Side-chain replacements in a nanobody designed against a MoaD/ThiS family protein

An aspartate in the C-terminal loop of the target, a MoaD/ThiS family protein from Planctomycetia, marked one edge of a site built largely from strands bearing aromatic and aliphatic side chains. All structures and binding outcomes described here were computed, not measured.

Target sequence: MINITVEFFGIPRQRTGEAEASVSLGNDQGTLAGLLHQLSRDFIDFGDTCVVDGQLDPLYIANRDGEEFLTDPASTLKDGDRILILSSDAGG

Starting nanobody, numbered sequentially rather than by an antibody scheme: QVQLVETGGGLVQAGGSLRLSCAASGRITGPYIVAWFRQAPGTEREFVALIGYRGFTQYADSVKGRFVISRDNDKNMAYLQMNSLKSEDTAIYYCGAQVVTYDYSSGREVPNKYWGQGTQVTVSS

The two are predicted to dock like this:
């Protein structure tokens, strides 16, 4: 099990109704896709509006620890990671 | 290799203001967002503000109403105006950029993420 802290900003924050959530993932779900899947189960409106085909909609951005933008759904997460989910006004 | 460079940091008294700049050393192809993060000693890096390519802005609760992020796309510059500074704002401030439209035509990964090395802001009280 790995434990992830997720911080929500902008529209993702409105869709979850939370500024922050703690998520526990099994070892085989310790990826960005696994996190998004669990968040979609925990927050139905977030999953319906912010996640498409196991990935964040291009209007949103994931960032690890304020240090690394994450785009690959296979990106491996570690216990104690903080994942920020931010709104964007992507150009396409 | 494009790099981001932060400038404008320094020492300022509580209640004062500073303006940080984030400049790209070369051209960034495609629309991109710019975000500021900060890290004080002994803490985790935290989000400060984000500006989208078309001007959408987003702020951390701790800075909302005091900080204003802006950008000049013609100059590949982003700015963080920091007003009503508090001792809690003391940190190294980093700018980062993420290209939001990604070209996969070559089948090779293309650089789409950029970071600066940080600038120190110190607020004395």
């Amino acid at each position: 099990m790995i434990n992830i802290t997720v911080e929500f900003f902008g529209i993702p924050r409105q869709r979850t109704g939370e500024a922050e959530a703690s998520v526990s993932l099994g070892n085989d779900q310790g990826t960005l896709a696994g996190l998004l899947h669990q968040l979609s189960r925990d927050f139905i409106d977030f999953g319906d509006t912010c996640v498409v085909d196991g990935q964040l909609d291009p209007l949103y951005i994931a960032n690890r620890d304020g240090e690394e933008f994450l785009t690959d759904p296979a990106s491996t997460l570690k216990d104690g990671d903080r994942i920020l989910i931010l709104s964007s006004d992507a150009g396409g | 290799q494009v790099q981001l460079v932060e400038t404008g940091g320094g020492l300022v008294q509580a209640g004062g203001s500073l303006r940080l700049s984030c400049a790209a050393s070369g051209r960034i192809t495609g629309p991109y967002i710019v975000a500021w993060f900060r890290q004080a000693p002994g803490t985790e890096r935290e989000f400060v503000a984000l500006i989208g390519y078309r001007g959408f802005t987003q702020y951390a609760d701790s800075v909302k109403g005091r900080f204003v992020i802006s950008r000049d796309n013609d100059k590949n510059m982003a700015y963080l105006q920091m007003n009503s500074l508090k001792s809690e704002d003391t940190a190294i401030y980093y700018c980062g950029a993420q290209v939001v439209t990604y070209d996969y035509s070559s089948g090779r990964e293309v650089p789409n993420k950029y970071w600066g090395q940080g600038t120190q802001v110190t607020v004395s009280s």

In the starting model, the binder's CDR2 backbone hydrogen-bonded to that aspartate, target D89. Binder F47 lay against target F9, L84 and L86, while binder I33, Q98, K113 and W115 surrounded target F69. Binder E44 and D61 formed salt bridges with target R82 and R13, respectively. Each candidate was made from the best design so far, called the parent, and compared with it.

In the computational screen, G52S/R54S was predicted to weaken binding. In CDR2, S54 hydrogen-bonded to target D89 and S52 only grazed the target, but binder Y53, G55 and F56 lost their backbone bonds to D89. That loss probably outweighed new packing of F56 on target A90.

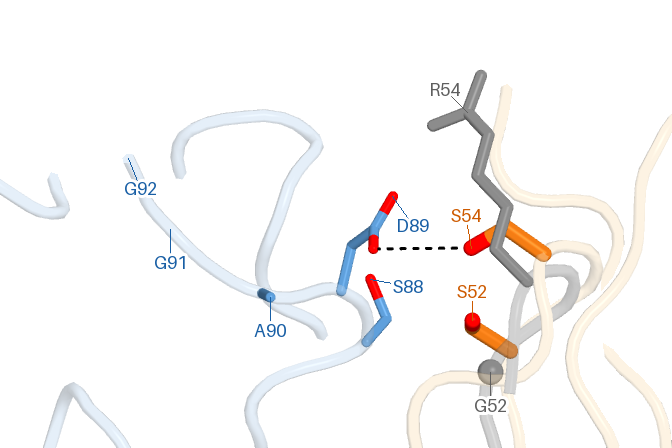
G52S and R54S beside target S88 to G92, with old side chains in gray, new ones in orange and target residues in blue. Each close-up shows one of several predicted models, with close polar atoms joined by dashes; the description keeps to bonds found in a majority of the models.

Engineered into the parent, R54G/Q58E roughly preserved predicted binding and was not kept. G54 scarcely reached target D89, and binder Y53 and G55 lost their backbone bonds to it. Further along CDR2, E58 retained contact with target F9 and G10 but left L86 and S87. The contacts did not explain why these losses cost so little.

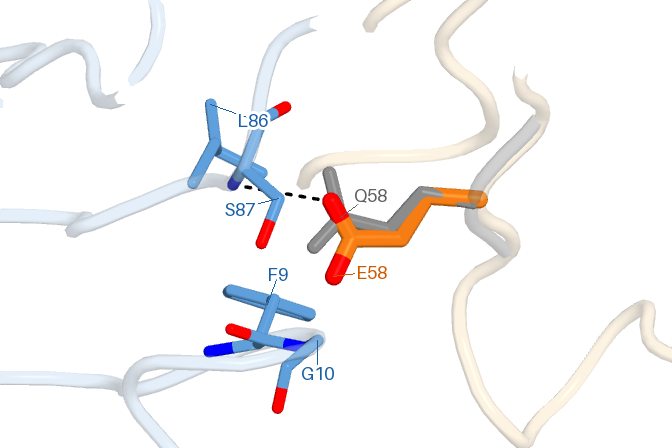
Q58E with target F9, G10, L86 and S87.

Benchmarked against the parent, R54S/G96R ranked far lower for predicted binding. No reliable complex was obtained. G96 in CDR3 had just reached target F69, so an arginine there may have lacked room, although its effect could not be separated from the loss of R54.

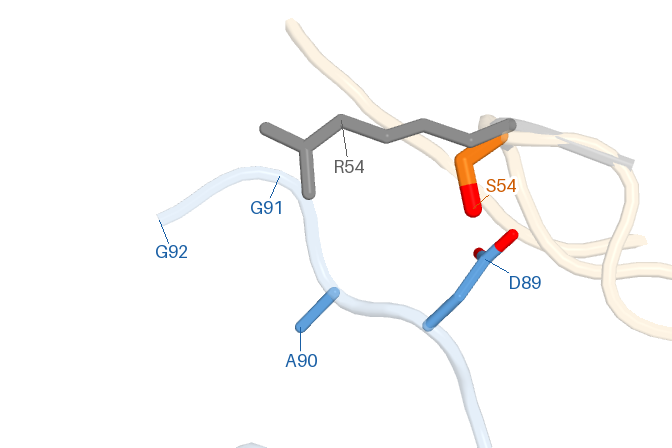
R54S near target D89 to G92, with the variant laid onto the parent's pose.

As a variant of the parent, T29I/K113W was predicted to be a weaker binder. In CDR3, W113 covered target I61 as well as the F69 that the lysine had touched, while position 29 in CDR1 made no lasting contact. However, binder I33 left target F69, and binder R54 and G55 lost backbone bonds to target D89, which may have offset the added packing.

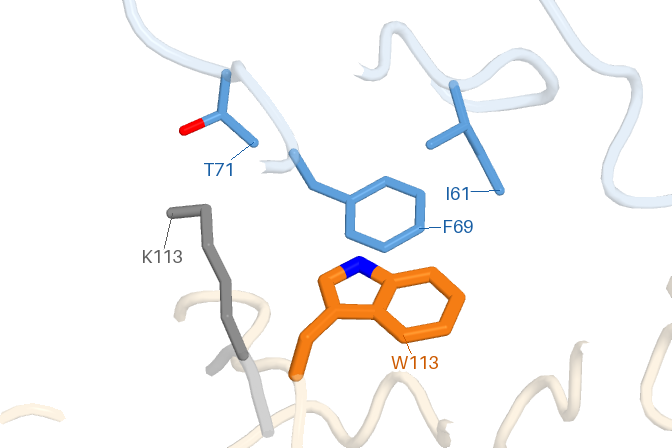
K113W with target I61, F69 and T71.

In the screen, Y32P/K113W was predicted to strengthen binding, and it became the parent. W113 again lay on target I61 and F69, and neither residue at CDR1 position 32 held a steady contact. The pose shifted: binder F37 gained target F69 as I33 lost it, and binder F56 gained target A90, although G55 and F56 gave up backbone bonds to target D89. Because K113W also appeared in the preceding candidate, tryptophan did not guarantee a gain. Proline restricts the backbone and may have shaped CDR1 to suit the new packing.

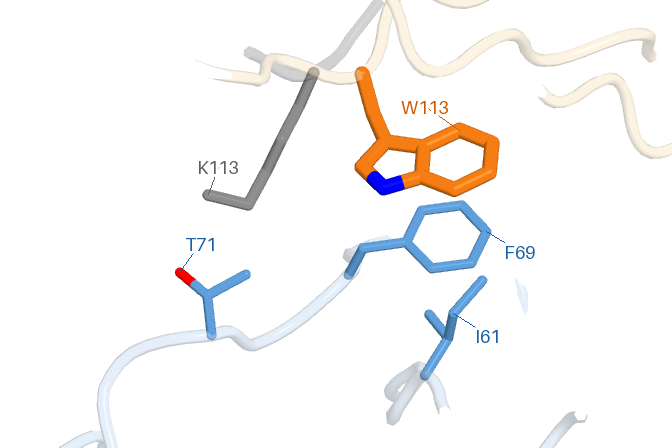
K113W, here paired with Y32P, beside target I61, F69 and T71.

Introduced into this parent, G52R/R54Y greatly loosened predicted binding. The candidate could not be placed with confidence. In the parent, G52 lay next to target S88 and D89, and R54 now formed a salt bridge with D89. The replacements plausibly crowded this loop while removing the charge pair.

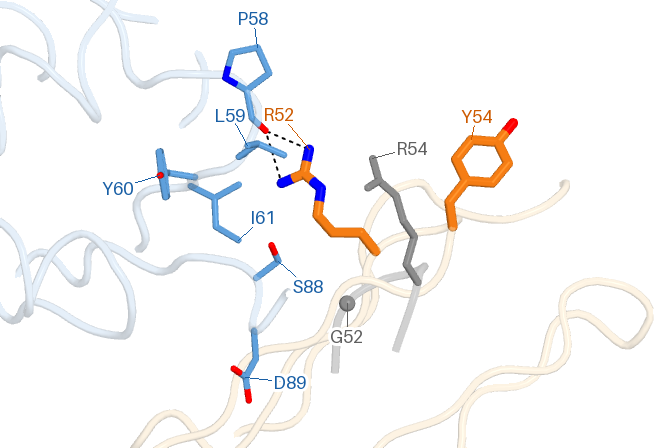
G52R and R54Y with target P58 to I61, S88 and D89.

Compared with the parent, I33N ranked higher for predicted binding and was carried forward. The CDR1 isoleucine had rested against target I61 and S88, whereas asparagine only brushed them. No new contact explained the gain, though a polar side chain may have been easier to accommodate beside the target serine.

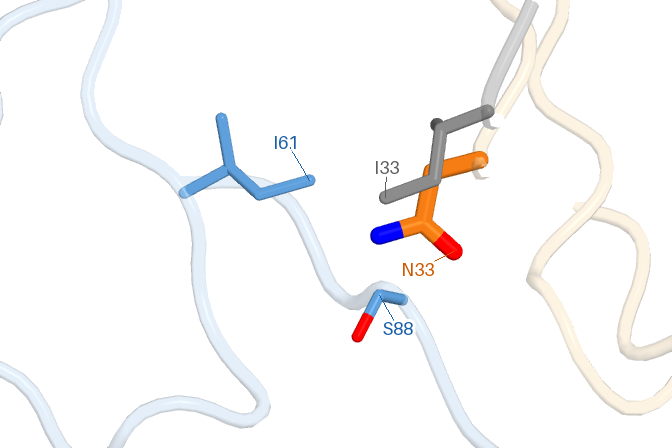
I33N with target I61 and S88.

As a variant of the new parent, G52S was predicted to be a far weaker binder. Where glycine had made only glancing contact with target S88, serine pressed against it and hydrogen-bonded to its backbone. Meanwhile, binder R45 lost its packing on target E67, and binder F56 on target S87. Even a small side chain here appeared to unseat other parts of the interface.

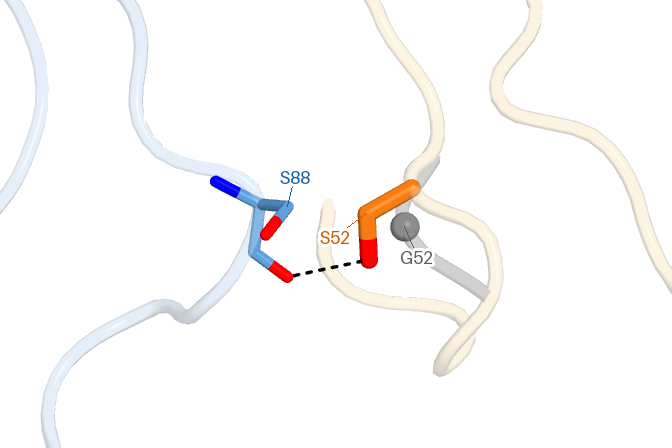
G52S beside target S88.

Screened on this parent, G52S/R54S was predicted to weaken binding sharply. No dependable pose emerged. The candidate combined the serine that had been harmful alone with removal of the arginine that paired with target D89.

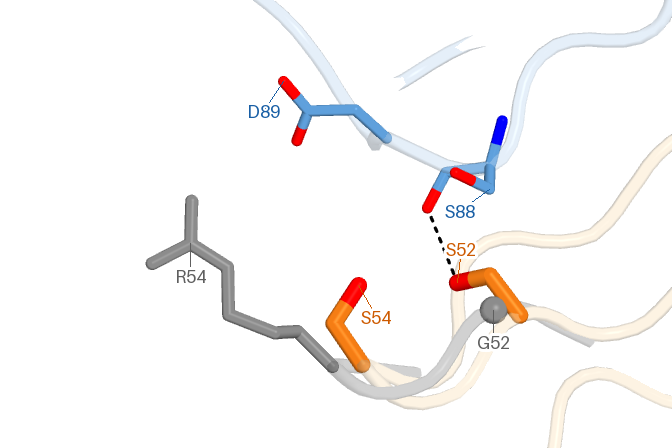
G52S and R54S with target S88 and D89.

Built into the parent, F56W left predicted binding about the same and was not adopted. Tryptophan lay along target S87, D89 and A90 just as phenylalanine had, suggesting that this CDR2 position accepted a larger aromatic ring without profiting from it.

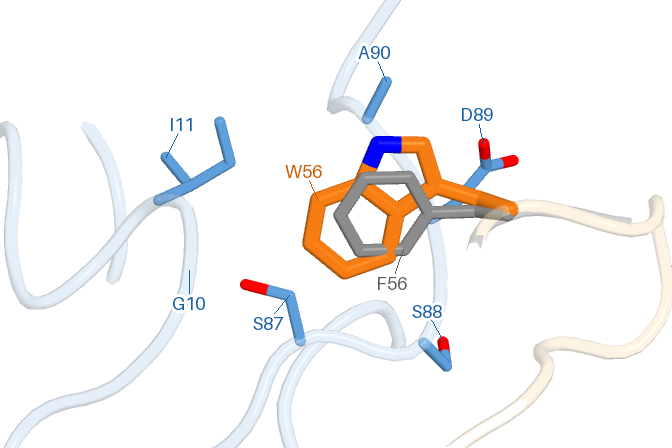
F56W with target G10, I11 and S87 to A90.

Set against the parent, G30R/G52S ranked far lower for predicted binding. Position 30 in CDR1 had no stable target contact before or after. S52 again bonded to the backbone of target S88, and the same packing on target E67 and S87 disappeared, so the serine seemed sufficient to explain the result.

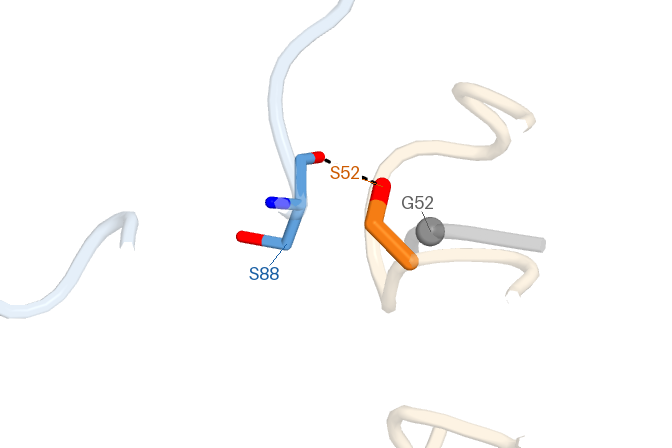
G52S, here paired with G30R, beside target S88.

The Q58E/N112D candidate was predicted to be a stronger binder and became the parent. E58 stayed against target F9 but lost the glutamine's packing on target S87 and its hydrogen bonds to the G10 and S87 backbone. Position 112 in CDR3 made no steady contact in either form. The contacts thus offered no explanation. Added negative charge may have complemented target arginines such as R13 at a distance, but neither replacement was tested alone.

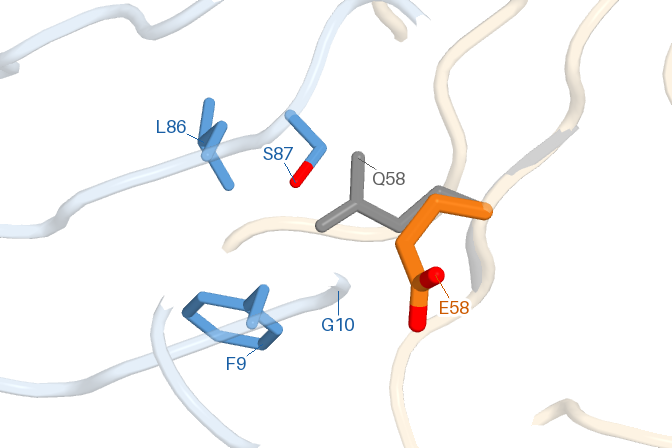
Q58E, here paired with N112D, beside target F9, G10, L86 and S87.

In the screen on the updated parent, G30R/G52S was predicted to weaken binding greatly. R30 found no lasting partner, and S52 once more engaged target S88. This time binder L50 lost target L86 and binder R54 lost its salt bridge to target D89, again suggesting that the serine's local bond came at the expense of the wider fit.

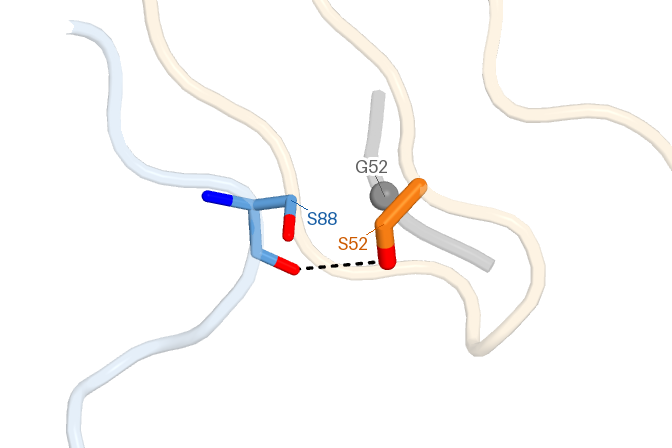
G52S with target S88.

Engineered into the parent, T29I/P31V roughly preserved predicted binding and was set aside. Neither CDR1 position engaged the target consistently before or after replacement, so the branched hydrophobic side chains presumably had no target surface to bury.

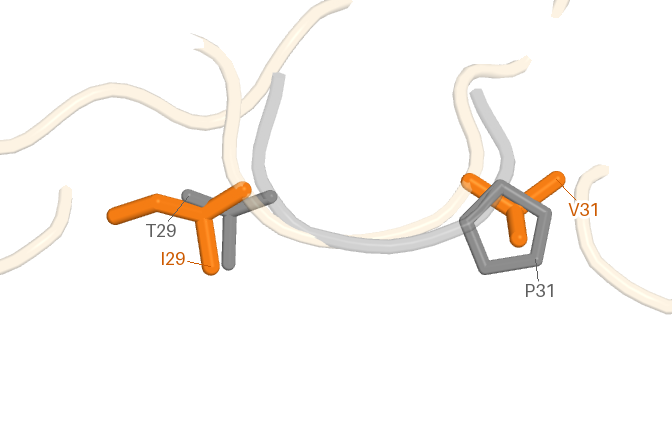
T29I and P31V, with no target residue close enough to be drawn.

Benchmarked against the parent, R54Y ranked lower for predicted binding. Tyrosine exchanged the salt bridge with target D89 for packing and a backbone hydrogen bond. Binder Y53 and G55 regained backbone bonds to D89, and binder N33 bonded to target S88. However, binder E44, L50 and F56 lost packing on target R82, L86 and A90, respectively. The extra hydrogen bonds apparently did not repay the lost charge pair and packing.

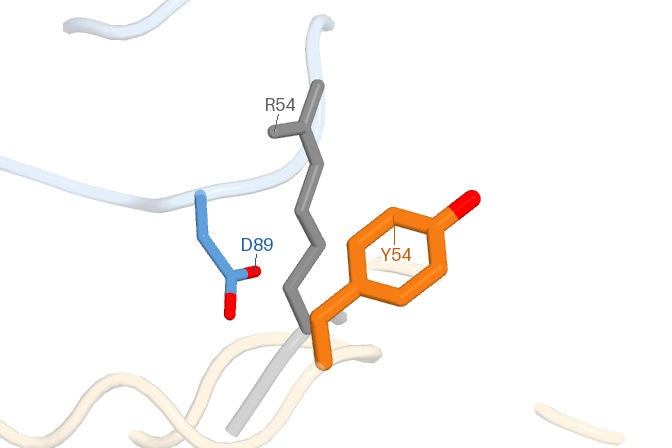
R54Y beside target D89.

As a variant of the parent, L50M/F56V was predicted to be a far weaker binder. Its placement on the target was uncertain. In CDR2, L50 had touched target L86, and F56 had spanned target S87 to A90. Valine was probably too short to cover a stretch that either aromatic ring could reach, though the more flexible methionine may also have contributed.

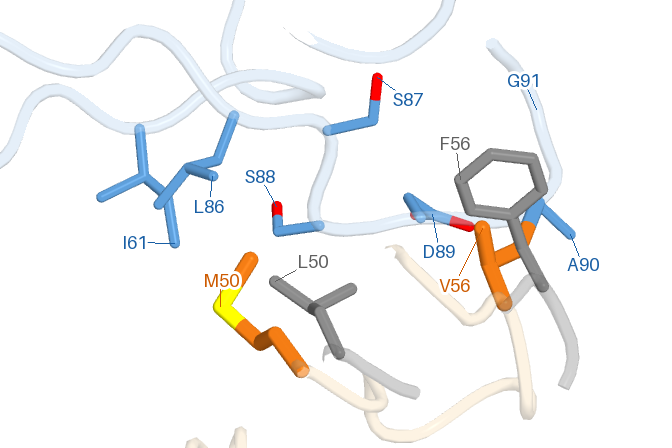
L50M and F56V with target I61 and L86 to G91.

In the screen, R54S/Y104E was predicted to weaken binding. S54 offered target D89 a neutral hydrogen bond in place of the salt bridge, while position 104 in CDR3 made no persistent contact either way. The lost charge pair was the likelier cause, in line with R54Y.

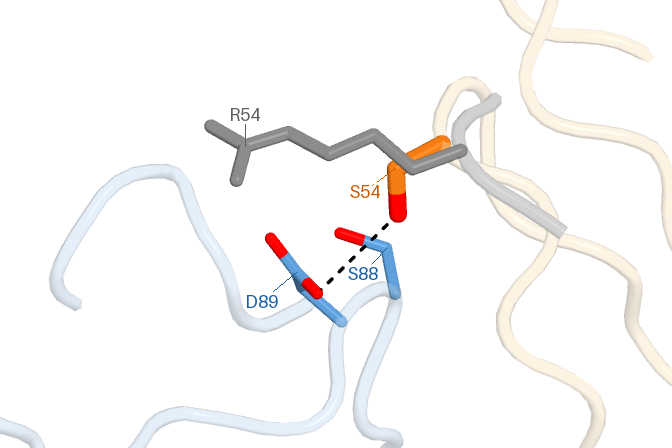
R54S with target S88 and D89.

Introduced into the parent, G52R/Q98R greatly loosened predicted binding. No trustworthy complex was obtained. Q98 in CDR3 no longer had a steady contact in the parent, whereas G52 lay beside target S88. Crowding at position 52 would fit the earlier results, although a contribution from R98 could not be excluded.

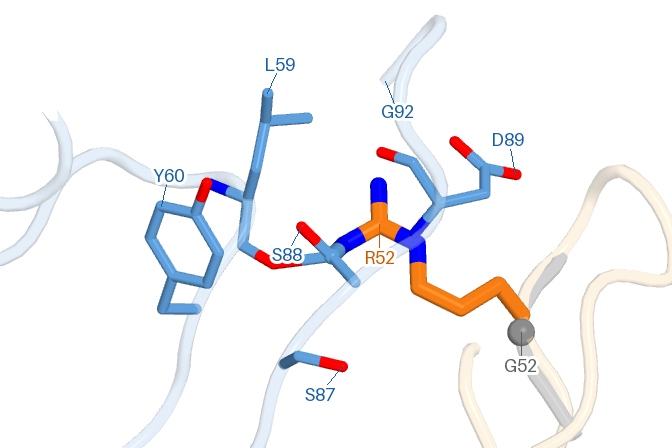
G52R with target L59, Y60, S87 to D89 and G92.

The best design overall carried Y32P/I33N/Q58E/N112D/K113W. It ranked far above the starting nanobody for predicted binding, and its interface was modelled with confidence.

Final sequence: QVQLVETGGGLVQAGGSLRLSCAASGRITGPPNVAWFRQAPGTEREFVALIGYRGFTEYADSVKGRFVISRDNDKNMAYLQMNSLKSEDTAIYYCGAQVVTYDYSSGREVPDWYWGQGTQVTVSS

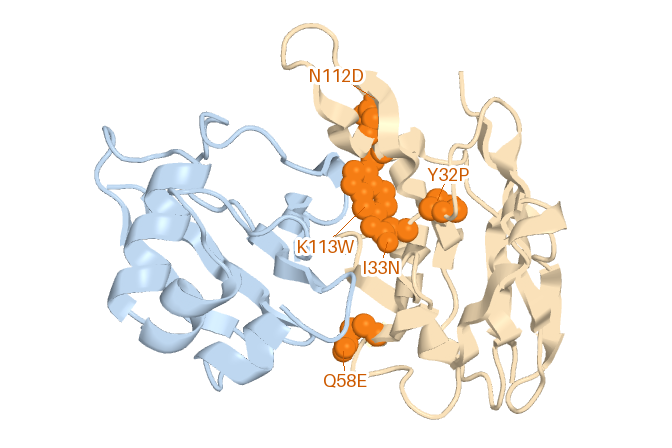
The final complex, with the target in pale blue, the binder in pale orange and side chains that differ from the start as orange spheres.

Taken together, the predictions favored a binder that covered the target's strands with aromatic and aliphatic side chains. Binder F37, W113 and W115 gathered around target F69, with W113 also reaching target I61. Binder F47 and L50 covered target L86, and F47 and E58 met target F9. Complementary charges accompanied this packing: binder E44 with target R82, binder D61 with target R13, and binder R54 with target D89. Binder R45 also lay against target G66 and E67. The framework positions among these (37, 44, 45, 47, 61 and 115) were never varied, so their roles rested on modelled contacts alone.

Along the target's C-terminal loop, the predictions favored glycine at binder position 52, arginine at 54, an aromatic ring at 56 and asparagine over isoleucine at 33. P32 with W113, and E58 with D112, were supported only as pairs. The clearest thing to avoid was a side chain at position 52, since every candidate with serine or arginine there fared worse. Giving up the R54 salt bridge once it had formed was also disfavored, even when new hydrogen bonds took its place.